# Tuning a nanobody against a nicotinamide-nucleotide amidohydrolase family protein

The target is a nicotinamide-nucleotide amidohydrolase family protein from an Actinomycetota bacterium.

Target sequence: MTEPSVATALIDSLRQSGLKLAVAESLTGGQVAAAIVDVPGASDVFLGGVVAYATAAKTGMLGLSPALLESRGAVDADVAAEMARSCAERFATSCGVSKDRVLGLSSTGVAGPASQDGKPAGTVYVAACLGESIQVLDFHFEGDRNQVREQATQSALGLAVSLLRQL

Starting nanobody, numbered sequentially along the chain: QVQLAESGGGLVQPGGSLRLSCSASGGSGEIILMGWYRQAPGKQRELVASIIPTDFEITNYADSVKGRFTISRDNVEKRVYLEMNNLKPEDTAVYYCNARRNLRHYWGQGTQVTVSS

This is the structural model for those sequences.
């Protein structure tokens, strides 16, 4: 027998807690959302996601402060936190769900091979937000572009499960 | 504050094995990532392995240790292990346990690993 995936565990935990999920992705390009949707029954909890890949899209689609993005760049801990918070709020509003019941999950970083904004390839932030609780992790992953994106995806999902265990 | 206690370092011959252990105690809130860093003389501290403490053991390894080192944890006791196999002279360093709560790092005192004939 194969072990259940981290995505399956996340979906089960959200369902048991009566919570919903929204994701905001940059470097992972939709891989977090795809991993979630791979799980049968994901629609019970998954509201959707946004791939805000361009820096300007973080303002336009997620409402992040232009001043924050200008001063910190797109690959930053506070940007990751705001992406998670904003996507939770926006999907809660759009789907008619209390914002305190939506876990927001985000990823931003440099997949490579080139550096970005003075940060080397492999620099990644993932964040999770539920109500007033916000957790951010920073990583420096090794590997090629797709390996960095895969590690970021798994780490984002792992962070979400870890946050739920604190409830 | 989170407090980390390391054990298991020592002297071993090339090709040998060691197991490092680290326990975490104290502090408020949950530790969301644990891992091991190492620092060789004259070099900067570098990540060796990390683990997000879930039932699925989401792990990351430095390329230089993949296939030889395994990080694992004990969910109940907030303890992590580093199994080090096929040790090489290049693995000689002080190994530090690390814990993360949000972006805040907590460090152990370090344990010396020496790989020499």
């Amino acid at each position: 027998m194969t072990e259940p995936s981290v995505a399956t565990a996340l979906i089960d935990s959200l369902r048991q807690s009566g919570l919903k999920l929204a994701v905001a992705e940059s470097l992972t390009g939709g891989q977090v959302a795809a991993a979630i949707v791979d799980v049968p029954g994901a629609s019970d909890v998954f509201l959707g996601g946004v791939v805000a890949y361009a820096t300007a899209a973080k303002t336009g689609m997620l409402g992040l402060s232009p001043a924050l993005l200008e001063s910190r760049g797109a690959v930053d801990a506070d940007v990751a936190a705001e992406m998670a918070r904003s996507c939770a709020e926006r999907f809660a509003t759009s789907c008619g769900v209390s914002k305190d019941r939506v876990l927001g999950l985000s990823s931003t970083g440099v997949a490579g091979p080139a550096s970005q904004d003075g940060k080397p390839a492999g620099t990644v932030y993932v964040a999770a937000c539920l109500g007033e609780s916000i957790q951010v992790l920073d990583f420096h992953f090794e590997g090629d572009r797709n390996q960095v994106r895969e590690q970021a995806t798994q780490s984002a999902l792992g962070l979400a499960v870890s946050l739920l265990r604190q409830l | 504050q989170v407090q980390l206690a390391e054990s298991g370092g020592g002297l071993v011959q090339p090709g040998g094995s060691l197991r490092l252990s680290c326990s975490a105690s104290g502090g408020s809130g949950e530790i969301i990532l644990m891992g091991w860093y190492r620092q060789a003389p004259g070099k900067q501290r570098e990540l060796v392995a990390s683990i997000i403490p879930t039932d699925f053991e989401i792990t990351n390894y430095a390329d230089s240790v993949k296939g030889r080192f395994t990080i694992s944890r004990d969910n109940v006791e907030k303890r992590v292990y580093l199994e080090m196999n096929n040790l090489k002279p290049e693995d000689t360093a002080v190994y530090y346990c690390n814990a993360r709560r949000n972006l805040r790092h907590y460090w152990g005192q370090g344990t010396q690993v020496t790989v020499s004939s």

All structures here, and all verdicts on whether binding rises, falls or holds steady, are computed rather than measured.

## The CDR2 and CDR3 loops

Problem: What happens with asparagine in place of Thr54 and leucine in place of Ile58, both in the nanobody's CDR2?

Solution: The mutant ranks far worse. In the starting design, our first baseline, Thr54 rests on target Val161 and Ser162, and Ile58 on target Val6 and Gln154. The mutant cannot be placed reliably, so the cause is unclear.

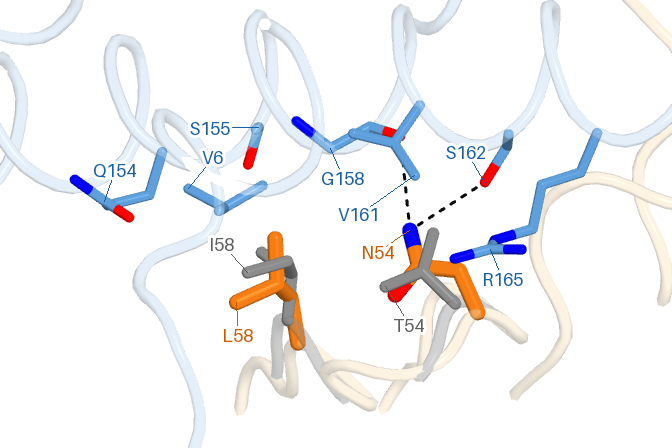
Asn54 and Leu58 near target Val6, Gln154, Val161 and Ser162, with old side chains gray, new ones orange and target residues blue. Throughout, dashed lines are the polar contacts of just the one model drawn; some don't hold up in repeat predictions, and the text doesn't count them.

Problem: How about methionine in place of Pro53 in CDR2, with serine in place of Asn102 in CDR3?

Solution: Predicted affinity is higher, and both substitutions enter the baseline. Pro53 has no consistent contact, whereas Met53 hydrogen-bonds through its backbone to target Ser162. Ser102 keeps asparagine's bond to the backbone of target Val136, and adds packing and a hydrogen bond with target Gln135. Either substitution could account for the gain.

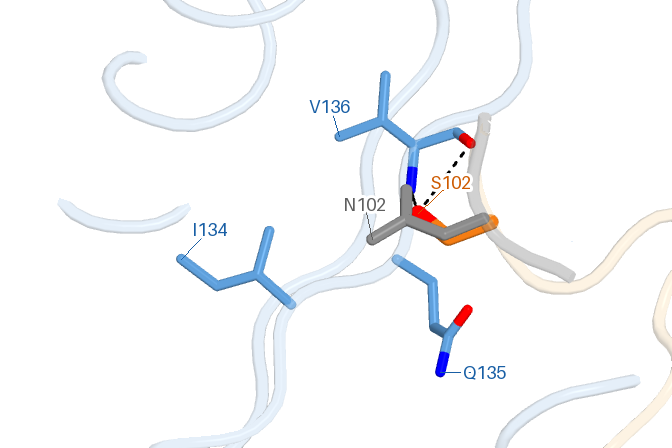
Serine in place of Asn102, beside target Ile134, Gln135 and Val136.

Problem: Can CDR2 take lysine in place of Phe56 and serine in place of Ile58?

Solution: The pair is predicted to be strongly deleterious, and no dependable binding arrangement emerges. In the baseline, Phe56 covers target Ser5, Val6 and Ala9, with Ile58 also touching Val6. Charged and polar replacements probably suit this largely nonpolar patch poorly.

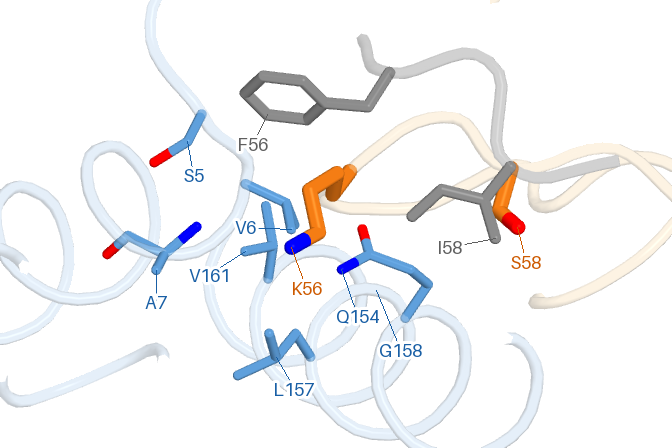
Lys56 and Ser58 laid onto the baseline's pose, near target Ser5, Val6 and Gln154.

Problem: What about tyrosine in place of Ile52 and serine in place of Thr54?

Solution: The result is predicted to be neutral, so the baseline stays. Ile52 lies against target Ser155 and Gly158. The larger tyrosine packs against target Leu137, Gly158, Leu159 and Ser162 and bonds to the Ser155 backbone, while Ser54 keeps Ser162 and adds Arg165. Losses by the nanobody's Ile32, Ile58 and Asn60 may cancel these gains.

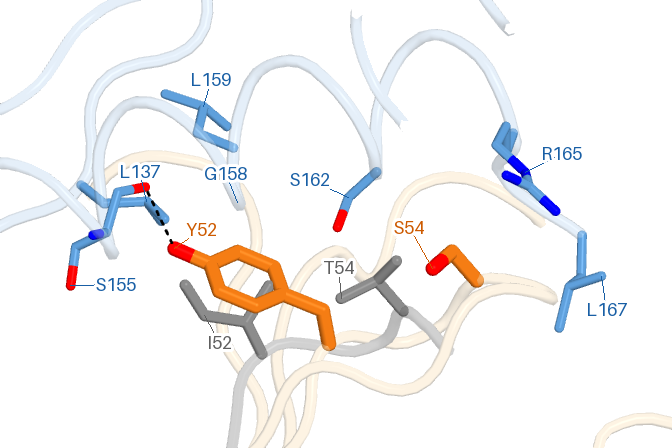
Tyr52 and Ser54 with target Leu137, Ser155, Gly158, Leu159, Ser162 and Arg165.

## CDR1 and its neighbours

Problem: What does proline in place of Glu30 do to CDR1?

Solution: This mutant ranks better and becomes the baseline. Glutamate only grazes target Gln135 and Gln166, but proline settles against Gln166, and the nanobody's Ile32 gains target Ser162 and Leu163. Proline restricts the backbone, which may hold the loop in a shape that fits this helix.

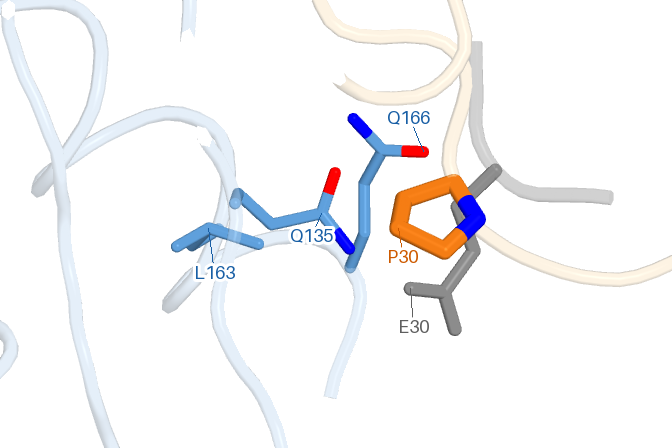
Proline in place of Glu30, near target Gln135, Leu163 and Gln166.

Problem: Does leucine in place of Ile52 make a difference?

Solution: Predicted affinity is much lower. Leucine keeps target Gly158 but loses Ser155, and the nanobody's Ile32 lets go of target Leu163. The two side chains are the same size, so shape is the likely issue. Both isoleucine and the earlier tyrosine reach Ser155.

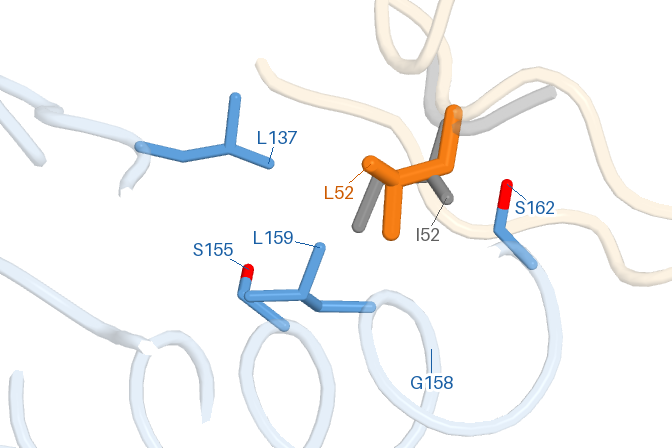
Leucine in place of Ile52, near target Ser155 and Gly158.

Problem: How does CDR1 respond to threonine in place of Ser28 and alanine in place of Leu33?

Solution: The mutant ranks worse. Position 28 makes no lasting contact either way. Leu33 spans target Leu137 and Phe139, while alanine reaches only Leu137, and the neighbouring Ile32 trades target Ser162 and Leu163 for Gln135. Lost hydrophobic packing is plausible, though neither substitution is tested alone.

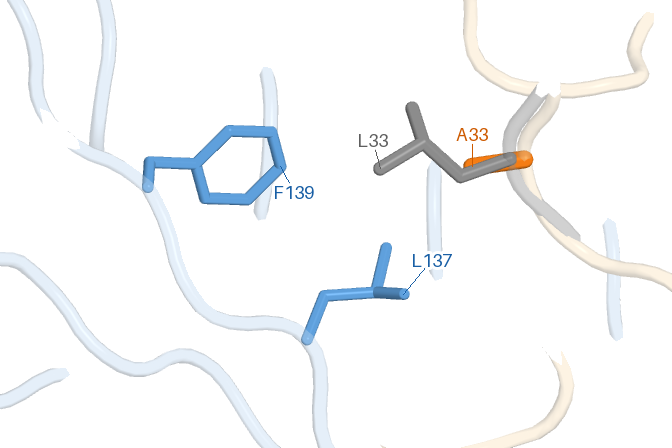
Alanine in place of Leu33, beside target Leu137 and Phe139.

Problem: What follows from glutamate in place of Ile31 in CDR1 and leucine in place of Arg100 in CDR3?

Solution: Predicted affinity falls steeply, and the mutant's position on the target is uncertain. In the baseline, the Ile31 backbone bonds to target Gln166, and Arg100 forms a salt bridge with target Asp138. Leucine cannot make that bridge, but the added glutamate may also contribute.

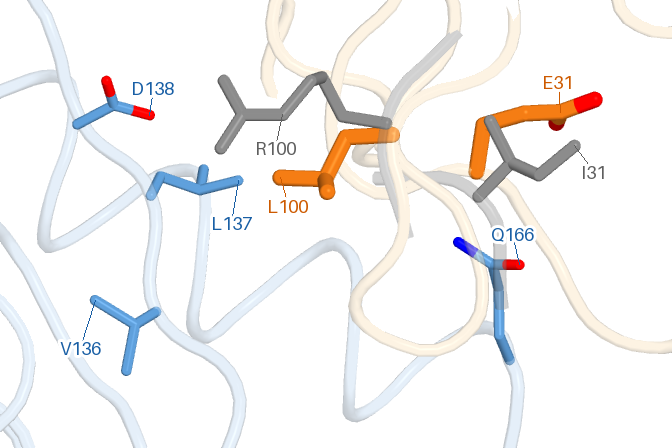
Glu31 and Leu100 laid onto the baseline's pose, with target Asp138 and Gln166.

Problem: And alanine in place of Pro30, with phenylalanine in place of Leu33?

Solution: Together they are predicted to be highly deleterious. Alanine still touches target Gln166, but phenylalanine keeps only Phe139 of leucine's two target partners. The nanobody's Ile32 loses target Leu159 and Leu163. A looser loop, a bulky ring or both could be responsible.

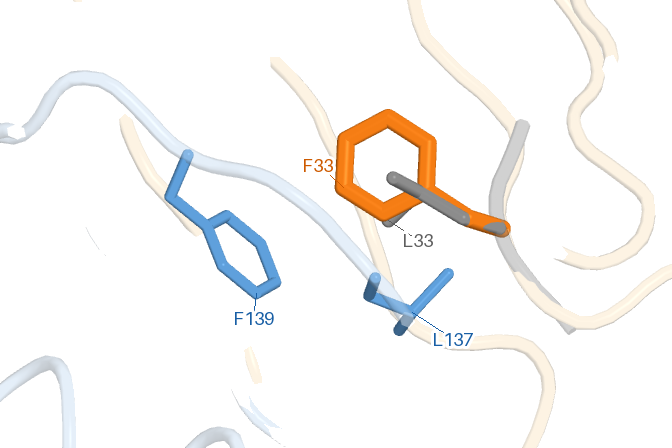
Phenylalanine in place of Leu33, with target Leu137 and Phe139.

## The tip of CDR2

Problem: What is the effect of asparagine in place of Asp55 and leucine in place of Phe56?

Solution: This mutant ranks much worse. Asp55 forms a salt bridge with target Arg165, which uncharged asparagine merely brushes. Leucine retains target Val6 but loses the ring's contacts with Ser5 and Ala9. Both losses could matter.

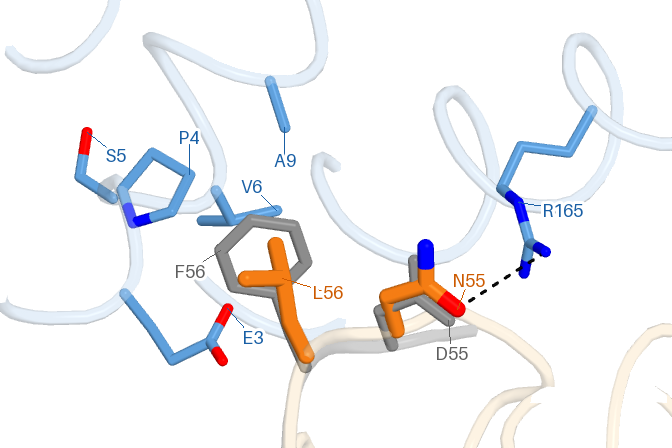
Asn55 and Leu56 near target Ser5, Val6, Ala9 and Arg165.

Problem: What if the loop has glutamate in place of Asp55 and asparagine in place of Glu57?

Solution: The pair is predicted to be beneficial and joins the baseline. Glu55 preserves the salt bridge with target Arg165, and position 57 has no regular partner before or after. Elsewhere, the nanobody's Pro30 gains target Leu163, Thr54 gains target Val161, and Asn60 bonds to the backbone of target His140. The longer acid may let the nanobody seat better, but removing the charge at 57 could also help.

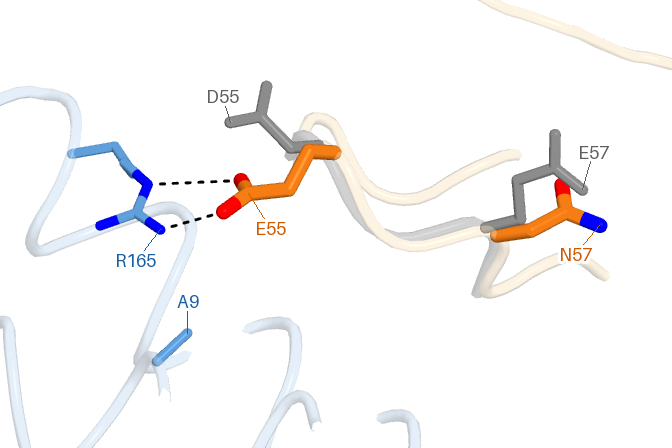
Glu55 and Asn57, with target Ala9 and Arg165.

## Where the loops meet the target's strand and helix

Problem: Is there room for tyrosine in place of Leu33 in CDR1?

Solution: Predicted affinity is far lower. Like phenylalanine, tyrosine touches target Phe139 and loses Leu137. Despite new contacts elsewhere, the nanobody's Pro30 and Ile32 leave target Leu163, and Met53 loses its bond to target Ser162. With no second substitution involved, this suggests that an aromatic ring here disturbs the wider fit.

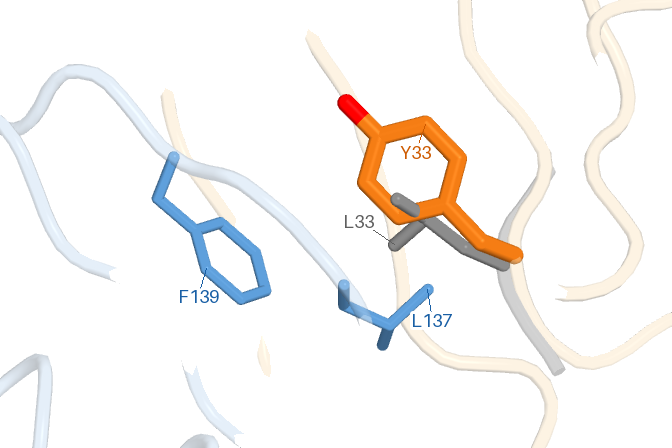
Tyrosine in place of Leu33, next to target Leu137 and Phe139.

Problem: How do threonine in place of Ile58 in CDR2 and asparagine in place of Leu103 in CDR3 fare?

Solution: They rank far below the baseline. Position 58 shifts from target Gln154 to Ser155. Leu103 packs against target Val136 and Asp138 and pairs backbone to backbone with Val136, whereas asparagine bonds to the Ile134 and Val136 backbones without that packing. The new polar contacts apparently do not repay the nonpolar surface lost at the two sites.

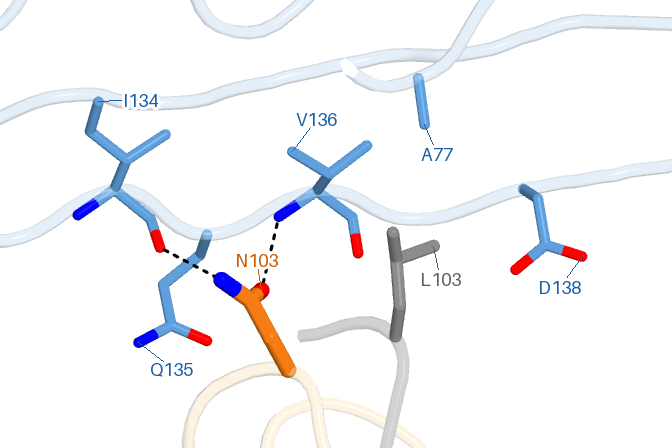
Asparagine in place of Leu103, near target Ile134, Val136 and Asp138.

Problem: What comes of arginine in place of Pro30?

Solution: The substitution is predicted to be deleterious. Arginine keeps target Gln166 but loses Leu163, and the nanobody's Ile32 and Met53 also give up contacts on that helix. This fits the idea that proline helps by shaping CDR1.

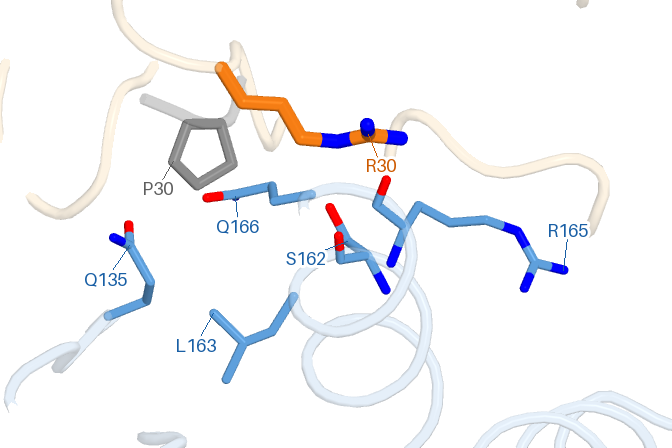
Arginine in place of Pro30, near target Leu163 and Gln166.

Problem: What changes with glycine in place of Ser102?

Solution: Predicted affinity drops sharply. The backbone bond to target Gln135 survives, but packing on Gln135 and the bond to the Val136 backbone disappear. Serine and asparagine both make that Val136 bond, suggesting a role for a small polar side chain. Glycine may also loosen CDR3.

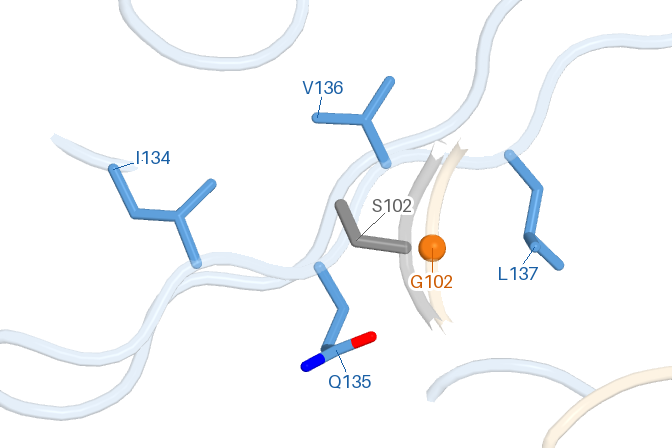
Glycine in place of Ser102, beside target Gln135 and Val136.

Problem: How does histidine in place of Thr54 compare?

Solution: It ranks much worse. Histidine keeps target Val161 and Ser162 and adds Gly158, yet the nanobody's Pro30 and Ile32 both lose target Leu163, and Ile32 also loses Leu159. The larger side chain may prop CDR1 away from the helix.

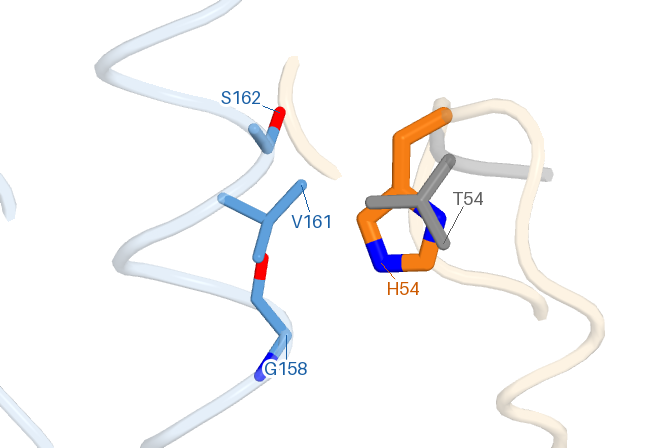
Histidine in place of Thr54, with target Gly158, Val161 and Ser162.

Problem: What happens with aspartate in place of Leu103?

Solution: The mutant is predicted to be strongly deleterious. Leucine's backbone pairing with target Val136 and its packing on Val136 and Asp138 vanish, leaving no stable contact here. Aspartate removes nonpolar surface, as asparagine does, and may also be repelled by Asp138.

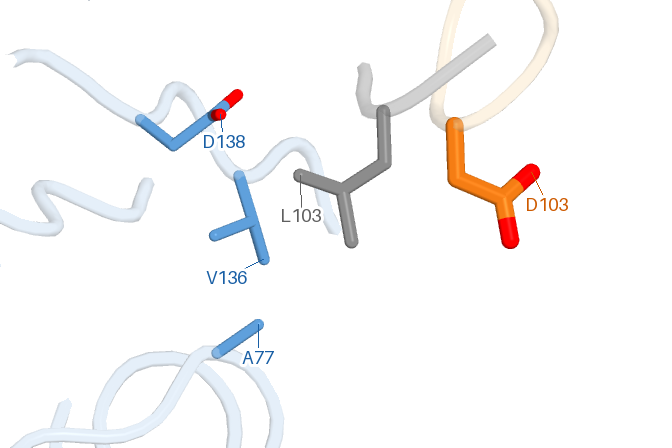
Aspartate in place of Leu103, near target Ala77, Val136 and Asp138.

## The whole interface

The best design carries Pro30, Met53, Glu55, Asn57 and Ser102. It ranks far better than the start, and its interface is predicted with confidence.

Final sequence: QVQLAESGGGLVQPGGSLRLSCSASGGSGPIILMGWYRQAPGKQRELVASIIMTEFNITNYADSVKGRFTISRDNVEKRVYLEMNNLKPEDTAVYYCNARRSLRHYWGQGTQVTVSS

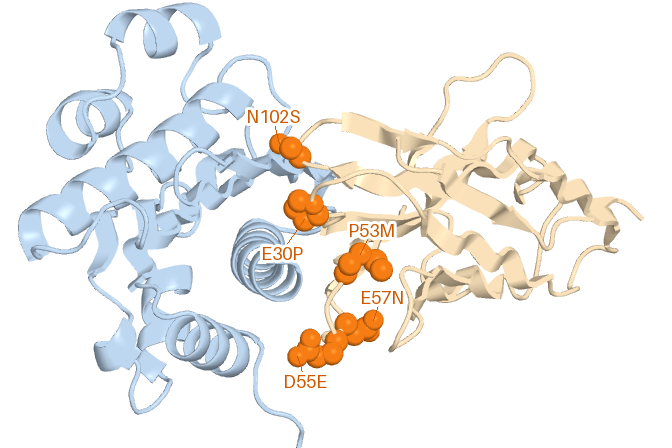
The final complex, with the target pale blue, the nanobody pale orange and side chains that differ from the start as orange spheres.

The predictions favor a nanobody that grips both the target's helix from Gln154 to Gln166 and its strand from Gln135 to Phe141. On the helix, they favor proline at nanobody position 30, with Ile32 against target Leu159 and Leu163. That Leu163 contact is missing in many poorer mutants. CDR2 is best served by isoleucine at 52, a compact residue such as threonine at 54, and an acid at 55 facing target Arg165. Met53, Phe56 over target Val6, and Ile58 also appear useful, though each is judged only in paired substitutions.

On the strand, the predictions favor Leu33 spanning target Leu137 and Phe139, a small hydrogen-bonding side chain at 102, and nonpolar Leu103. Arg100 opposite target Asp138 looks worth keeping, again on paired evidence.

They disfavor aromatic rings or alanine at 33, leucine at 52, histidine at 54, glycine at 102 and polar or acidic residues at 103. A new local contact is not enough by itself: the designs that rank best keep all three loops seated together.